The binder, a nanobody, covered a mixed surface on a ubiquitin-like domain-containing protein from Paenibacillaceae. This surface ran from the target's N-terminus across its strands to one face of a helix, and it was largely nonpolar, with a few charged side chains. Every structure described here was computed, and every effect on binding is a prediction rather than a measurement.

Target sequence: MIFLYVYEQGNPPALCLPVNPEDKWAEFKQVIGGLYKLNADEAKMTYFDEPFTPQDDRTLAELGIKHKGLLKIVG

Starting nanobody sequence: DVQLQESGGGLVQAGGSLRLSCAASGSLSSMIAVGWWRQAPGKEREFVARIYRGNVTTLADSVKGRFTISIDSAENTLALQMNRLKPEDTAVYYCFAFREDEYWGQGTQVTVSS

Predicted starting complex, target first:
């Protein structure tokens, strides 16, 4: 179990989420969608301010998500 | 400070069912995440199931289709319905909750005999 910070730009504060590195993006994006009431497939994201274009079949670990990482929803 | 107490563990034959319950001293609906983890002897604690705020659940692949996680808001309890139990499900099951700090129960033993 690791912790991921998620922030929707213009909508503070960030949330600290417990996540598993082996979770797949297909499942985790549903968590984001439920938390923020948005379509995660259409959202633009950054990870530590770098463009982030995740694939559904990749794990959070394979996407480079690490403990205390910062995932931003920017558009 | 949240206290968590598991109940419902025991001995059950393979193919059977068991329902675990976790009573909480604080509101479960106020948590960012609530869930269940398990630990078998000589193994690391492993994820079983979790509900995030926004009512989104995730389950470990090994329990999908067999286990169901739910919150009873009226009783302020977290439940794990375990069906079609296998000997490899034998473990101590821990209730988990998170808001700013991690809260863990003391665990309940589940033993599945062949």
């Amino acid at each position: 179990m690791i912790f991921l910070y998620v922030y929707e730009q213009g909508n503070p504060p960030a949330l600290c989420l417990p996540v598993n590195p082996e979770d797949k993006w297909a499942e985790f994006k549903q968590v984001i969608g439920g938390l923020y009431k948005l379509n995660a497939d259409e959202a633009k994201m950054t990870y530590f301010d770098e463009p982030f274009t995740p694939q559904d079949d990749r794990t959070l670990a394979e996407l480079g998500i690490k403990h205390k990482g910062l995932l931003k929803i920017v558009g | 400070d949240v206290q968590l107490q598991e109940s419902g563990g025991g001995l059950v034959q393979a193919g059977g069912s068991l329902r675990l319950s976790c009573a909480a001293s604080g509101s479960l609906s106020s948590m960012i995440a609530v869930g269940w983890w398990r630990q078998a002897p000589g193994k690391e604690r492993e994820f079983v199931a979790r509900i995030y705020r926004g009512n989104v659940t995730t389950l470990a692949d090994s329990v999908k289709g067999r286990f169901t996680i739910s919150i009873d808001s009226a009783e302020n309890t977290l439940a794990l319905q375990m069906n079609r139990l296998k000997p490899e499900d034998t473990a101590v099951y821990y209730c988990f909750a998170f808001r700013e700090d991690e809260y863990w129960g003391q665990g309940t033993q589940v033993t599945v005999s062949s």

Residues are numbered sequentially along each chain, without an antibody numbering scheme. On the target, F3 and the stretch from L15 to V19 lay in strands, M1, N20, D23 and K37 lay in loops, and E27, Q30, V31, G34 and L35 were helical. The nanobody met them with its three variable loops (CDR1, CDR2 and CDR3) and with its framework, where W37 touched target M1, F47 touched target N20 and K64 paired with target E27. Each mutant was made from the running best and compared with it, beginning with the starting design.

## Mutant 1: T58L and E102Y

The substitutions T58L in CDR2 and E102Y in CDR3 together ranked far worse than the starting design. Binder T58 had only grazed target V31, while binder E102 had rested against target F3. Leucine and tyrosine might seem natural partners for those nonpolar groups, but the mutant could not be placed on the target with confidence. Either larger side chain may have been hard to accommodate, and the pairing left the blame unassigned.

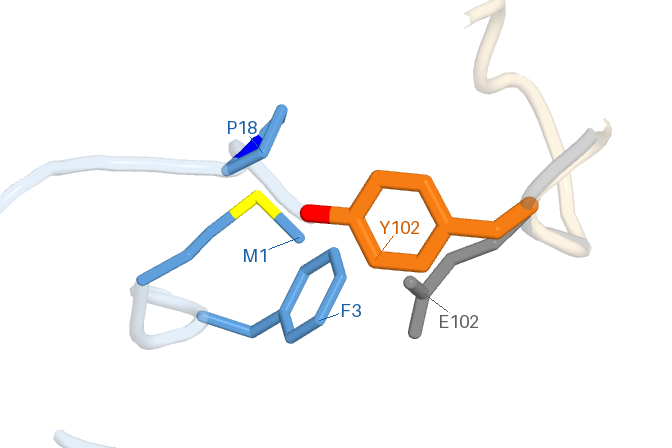
E102Y is laid onto the earlier design's pose near target M1, F3 and P18, with the old side chain in gray, the new one in orange and target residues in blue. Here and below, any dashes link polar atoms that lie close in one sampled model; the text goes by what most predictions agree on, which may be fewer bonds.

## Mutant 2: S30D

S30D, in CDR1, was predicted to be harmless but no help. Neither the serine nor the aspartate kept up a contact with the target, so the added negative charge apparently had nothing to pair with or to repel. The starting design remained the running best.

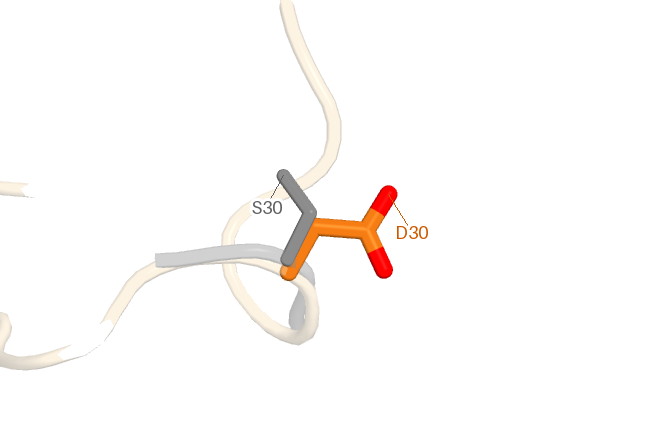
The close-up shows S30D, with no target residue near enough to be drawn.

## Mutant 3: R53N

With R53N in CDR2, the nanobody was predicted to bind more weakly. The arginine had lain against target L35 on the helix, and the asparagine still touched it. Arginine has a long hydrocarbon stem that can cover a leucine, so the shorter, polar asparagine may have made a poorer version of the same contact. The loss of positive charge could also have mattered.

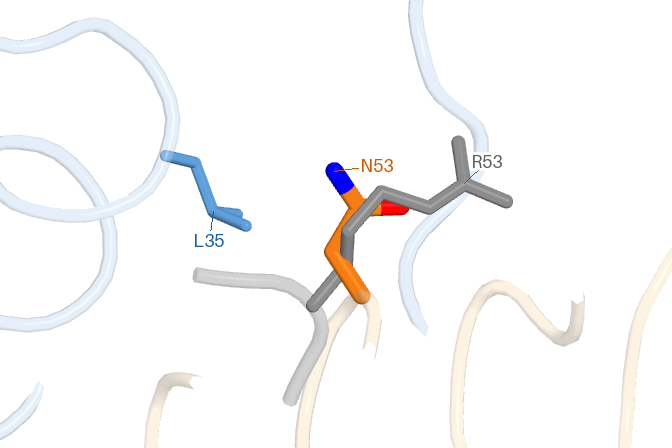
R53N is shown beside target L35.

## Mutant 4: R50S

The CDR2 substitution R50S was far inferior by the score. Binder R50 had formed a salt bridge, a close pairing of opposite charges, with target D23. Serine has neither the charge nor the reach to do this, and the modelled complex no longer had a reliable arrangement. The salt bridge probably helped to fix the nanobody's position.

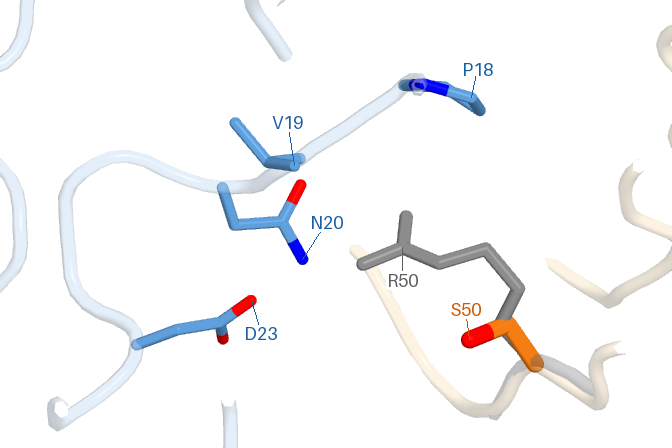
R50S is laid onto the earlier design's pose, near target P18, V19, N20 and D23.

## Mutant 5: F96I and F98L

Combining F96I and F98L in CDR3 gave a mutant that ranked far worse. Binder F96 had leaned on target M1, and binder F98 had spanned target F3, C16 and P18. After both changes, no dependable binding mode emerged. Isoleucine and leucine are hydrophobic, but they lack the broad, flat face of an aromatic ring, which suggested that shape and size mattered at one or both positions.

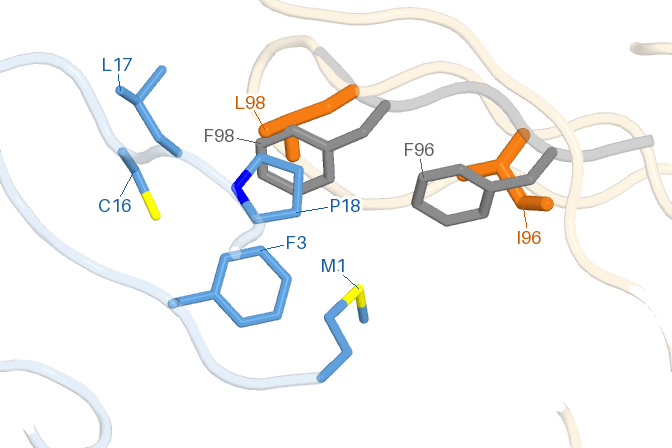
F96I and F98L are shown with target M1, F3, C16, L17 and P18.

## Mutant 6: Y52L and F98W

Y52L in CDR2, made together with F98W in CDR3, was predicted to be very harmful. Binder Y52 had hydrogen-bonded to the backbone of target P18 while lying against target V31, linking strand and helix. A leucine side chain cannot make that bond, and tryptophan may have been too bulky for the place F98 held against target F3, C16 and P18. The mutant's placement was uncertain, and either substitution could have been responsible.

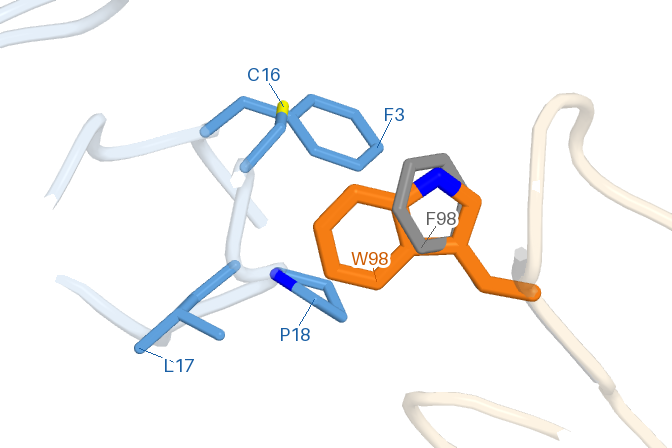
F98W is laid onto the earlier design's pose, near target F3, C16, L17 and P18.

## Mutant 7: A33S

A33S, in CDR1, ranked far worse than the running best. The methyl group of binder A33 had sat against the ring of target P18, and with serine there the prediction did not settle on a convincing complex. Serine adds only a hydroxyl, but burying one without a hydrogen-bond partner is costly. The site seemed to suit a small, nonpolar side chain.

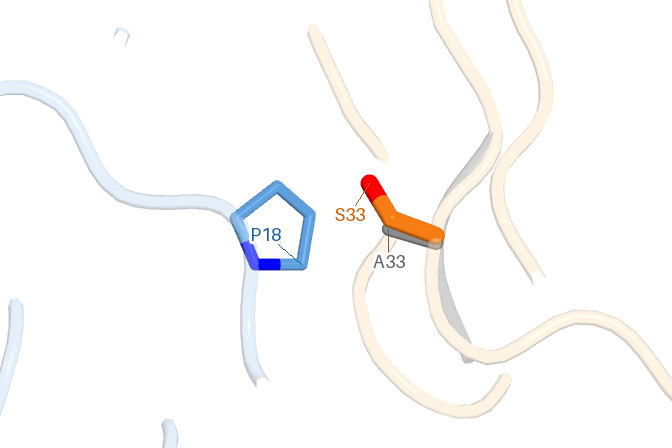
A33S is laid onto the earlier design's pose beside target P18.

## Mutant 8: R50M and V56I

The CDR2 pair R50M and V56I was predicted to bind much more weakly. Binder R50 had paired with target D23, and binder V56 had fitted against Q30 and V31 on the target helix, but the mutant had no trustworthy docked position. Methionine keeps much of arginine's length without its charge, so the result agreed with R50S in pointing to the salt bridge. V56I was never tried alone, however, and could have contributed.

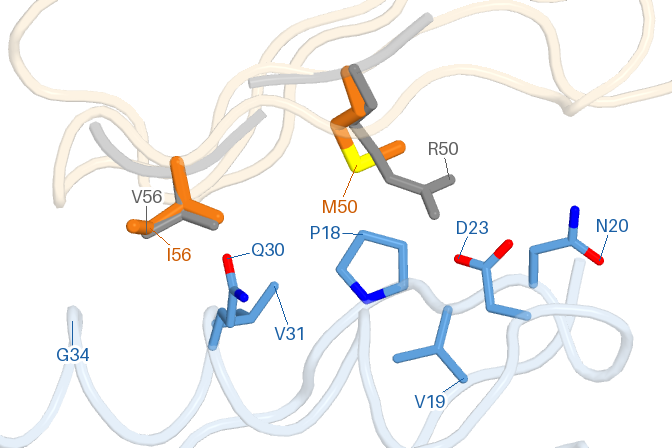
R50M and V56I are shown with nearby target residues, including D23, Q30 and V31.

## Mutant 9: Y52Q

Y52Q alone, in CDR2, was far inferior by the score. The tyrosine's bond to the target P18 backbone and its contact with target V31 gave way to a complex too uncertain to interpret. Glutamine can donate hydrogen bonds, but it is shorter and more flexible and has no ring. Simply offering a polar group was apparently not enough.

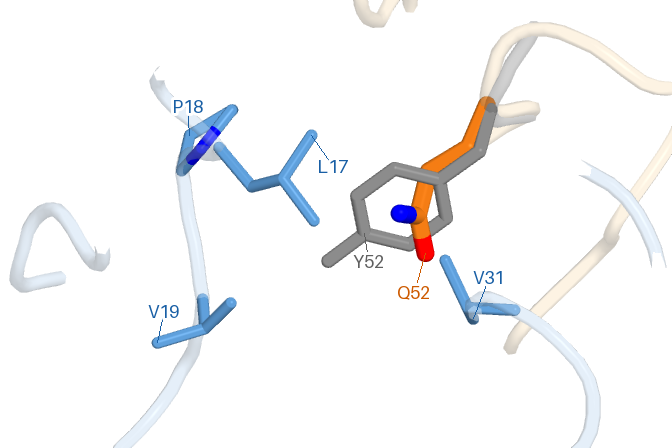
Y52Q is laid onto the earlier design's pose, near target L17, P18, V19 and V31.

## Mutant 10: F98Y

The nanobody carrying F98Y in CDR3 ranked worse. The tyrosine kept the phenylalanine's contacts with target F3, C16 and P18 and added a hydrogen bond to the C16 backbone. Elsewhere, however, the salt bridge between binder R50 and target D23 was lost. Accommodating the hydroxyl may have shifted the nanobody enough to trade a valuable interaction for a lesser one, which is why a new bond has to be judged against the whole interface.

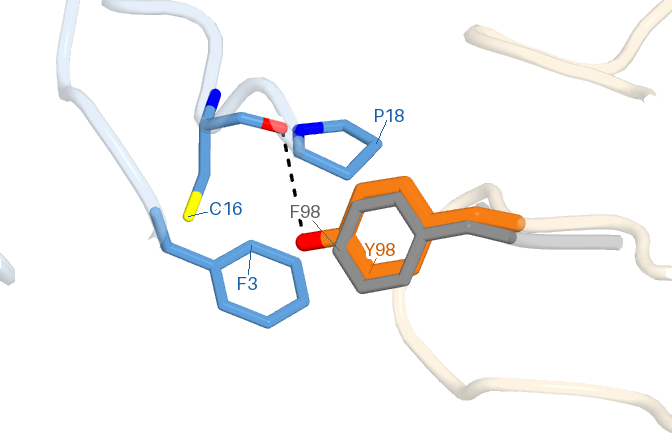
F98Y is shown against target F3, C16 and P18.

## Mutant 11: G54D and T58N

G54D and T58N, both in CDR2, were together predicted to be very harmful. Binder G54 had just brushed target G34, and the new aspartate formed a salt bridge with target K37. At binder position 58, light contact with target V31 became light contact with E27 and V31. Meanwhile, binder V56 lost its contact with target Q30.

The new salt bridge did not make up for the cost. Replacing a flexible glycine may have distorted the loop, or asparagine may have been too polar beside V31, but this mutant could not separate the two.

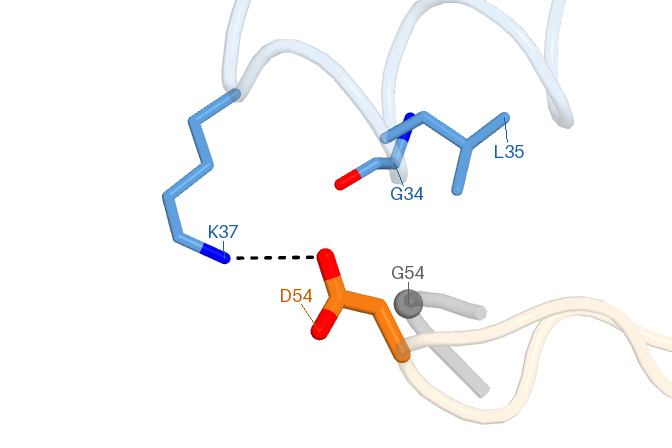
G54D is shown near target G34, L35 and K37.

## Mutant 12: Y52F

With Y52F in CDR2, predicted binding was much weaker. Phenylalanine retains the ring that had lain against target V31 and lacks only the hydroxyl, the likely donor to the backbone carbonyl of target P18. Even so, the mutant had no well-defined position on the target. Taken with Y52Q, and consistent with the mutant containing Y52L, this suggested that the site needed a hydroxyl held in place by a rigid ring. The starting design was still the running best.

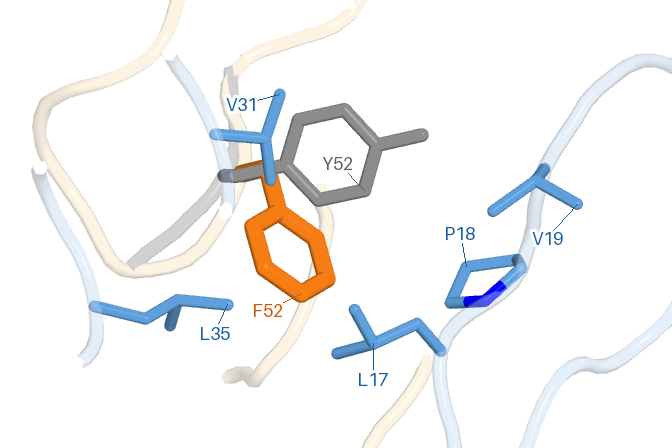
Y52F is laid onto the earlier design's pose, near target L17, P18, V19, V31 and L35.

## Mutant 13: S29D and R99L

S29D in CDR1 and R99L in CDR3 together ranked better, and this mutant became the running best. Neither position had a persistent contact with the target before or after, so the contacts did not explain the gain. The substitutions lowered the nanobody's net charge and may have altered its loop conformations. Both were carried forward, and neither could be credited alone.

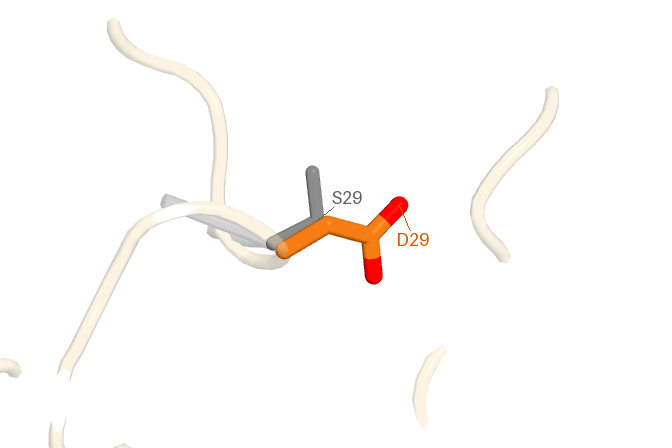
The close-up shows S29D, with no target residue within drawing range.

## Mutant 14: N55G

Added to that design, N55G in CDR2 was predicted to be helpful and was kept in the new running best. Neither the asparagine nor the glycine engaged the target consistently, so any explanation had to be indirect. Glycine adopts backbone angles that are difficult for other residues, and it may have eased the turn between binder R53 and V56, which both touched the target helix.

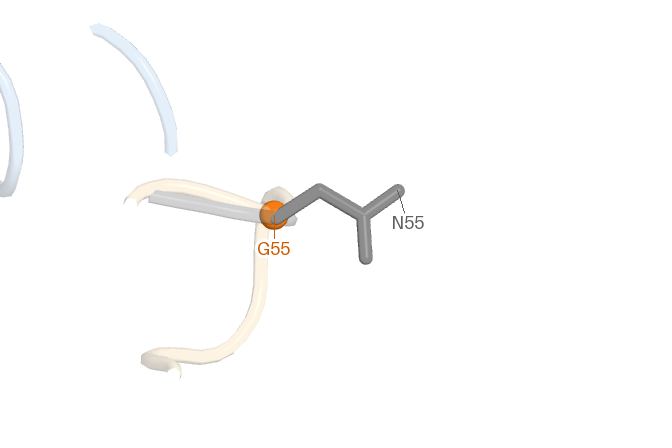
N55G is shown without target residues, as none lies close enough.

## Mutant 15: T58I

The CDR2 substitution T58I was superior by the score, and the mutant became the running best. Where threonine had only skimmed target V31, isoleucine sat against both V31 and D23. It keeps threonine's branching near the backbone but replaces the hydroxyl with a larger nonpolar group, which probably filled spare room.

Leucine and asparagine at this position had appeared in mutants that ranked far worse, each with a second substitution and on the starting sequence. Isoleucine's shape may have fitted better, or those partner substitutions may have done the damage.

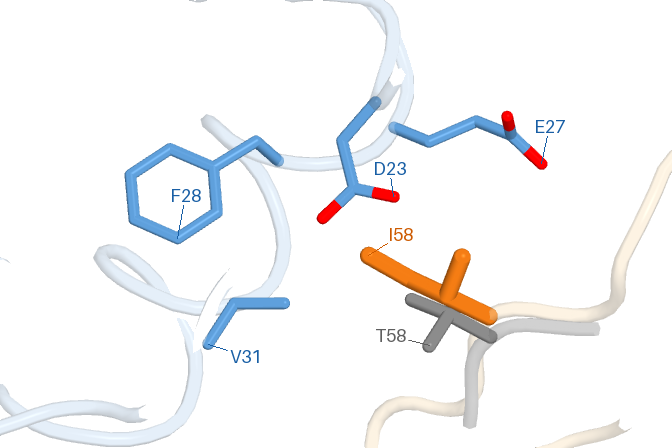
T58I is shown with target D23, E27, F28 and V31.

## Mutant 16: S30D

Tried again on the current running best, S30D in CDR1 ranked about the same and was not kept. As before, neither side chain made lasting contact with the target. The position seemed indifferent to this change even with an aspartate now next to it at binder position 29.

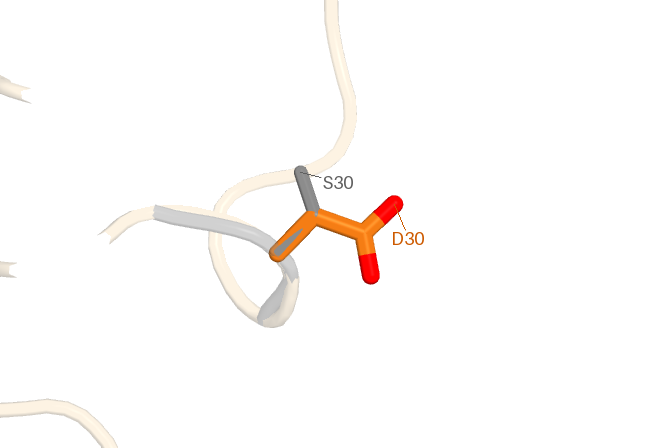
S30D is shown in the later design, with no target residue near enough to appear.

## The overall best design

The best design was mutant 15, which carried S29D, N55G, T58I and R99L. It ranked far better than the starting design, and its interface was predicted with confidence.

Final nanobody sequence: DVQLQESGGGLVQAGGSLRLSCAASGSLDSMIAVGWWRQAPGKEREFVARIYRGGVTILADSVKGRFTISIDSAENTLALQMNRLKPEDTAVYYCFAFLEDEYWGQGTQVTVSS

It retained the main starting contacts and added those of I58. Binder I32 in CDR1, though never substituted, also lay against target L15 and L17, a contact that could not be traced to any one substitution.

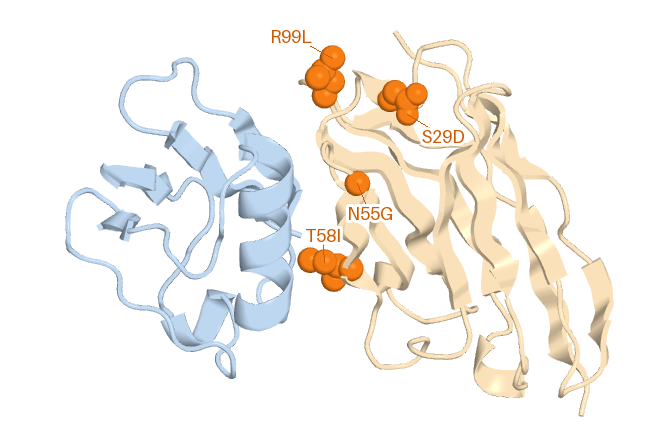
The whole final complex is shown with the target in pale blue, the binder in pale orange and the side chains that differ from the start as orange spheres.

## What this target wants from a binder

The predictions favored close, well-shaped packing around target P18. On the binder, that meant a small nonpolar alanine at 33, a tyrosine at 52 to bond with the P18 backbone, and a phenylalanine at 98 across target F3, C16 and P18. They also favored arginine at 50, opposite target D23. Along the target helix, the preferred residues were a long arginine at 53 against L35 and a nonpolar isoleucine at 58 against V31, with glycine at 55 in the loop between them.

Binder W37 and F96 on target M1, F47 on N20, V56 on Q30 and V31, K64 on E27, E102 on F3, and I32 on L15 and L17 completed the modelled interface, although none was tested alone. D29 and L99 were favored as a pair without directly engaging the target.

The predictions argued against removing the charge at binder position 50, removing the hydroxyl at 52, adding a hydroxyl at 33 or 98, and replacing both CDR3 phenylalanines with aliphatic residues. Both mutants that gained a polar bond while losing an existing contact ranked worse. The favored approach was to keep the central contacts intact, fill spare room beside the helix and adjust loop positions away from the interface.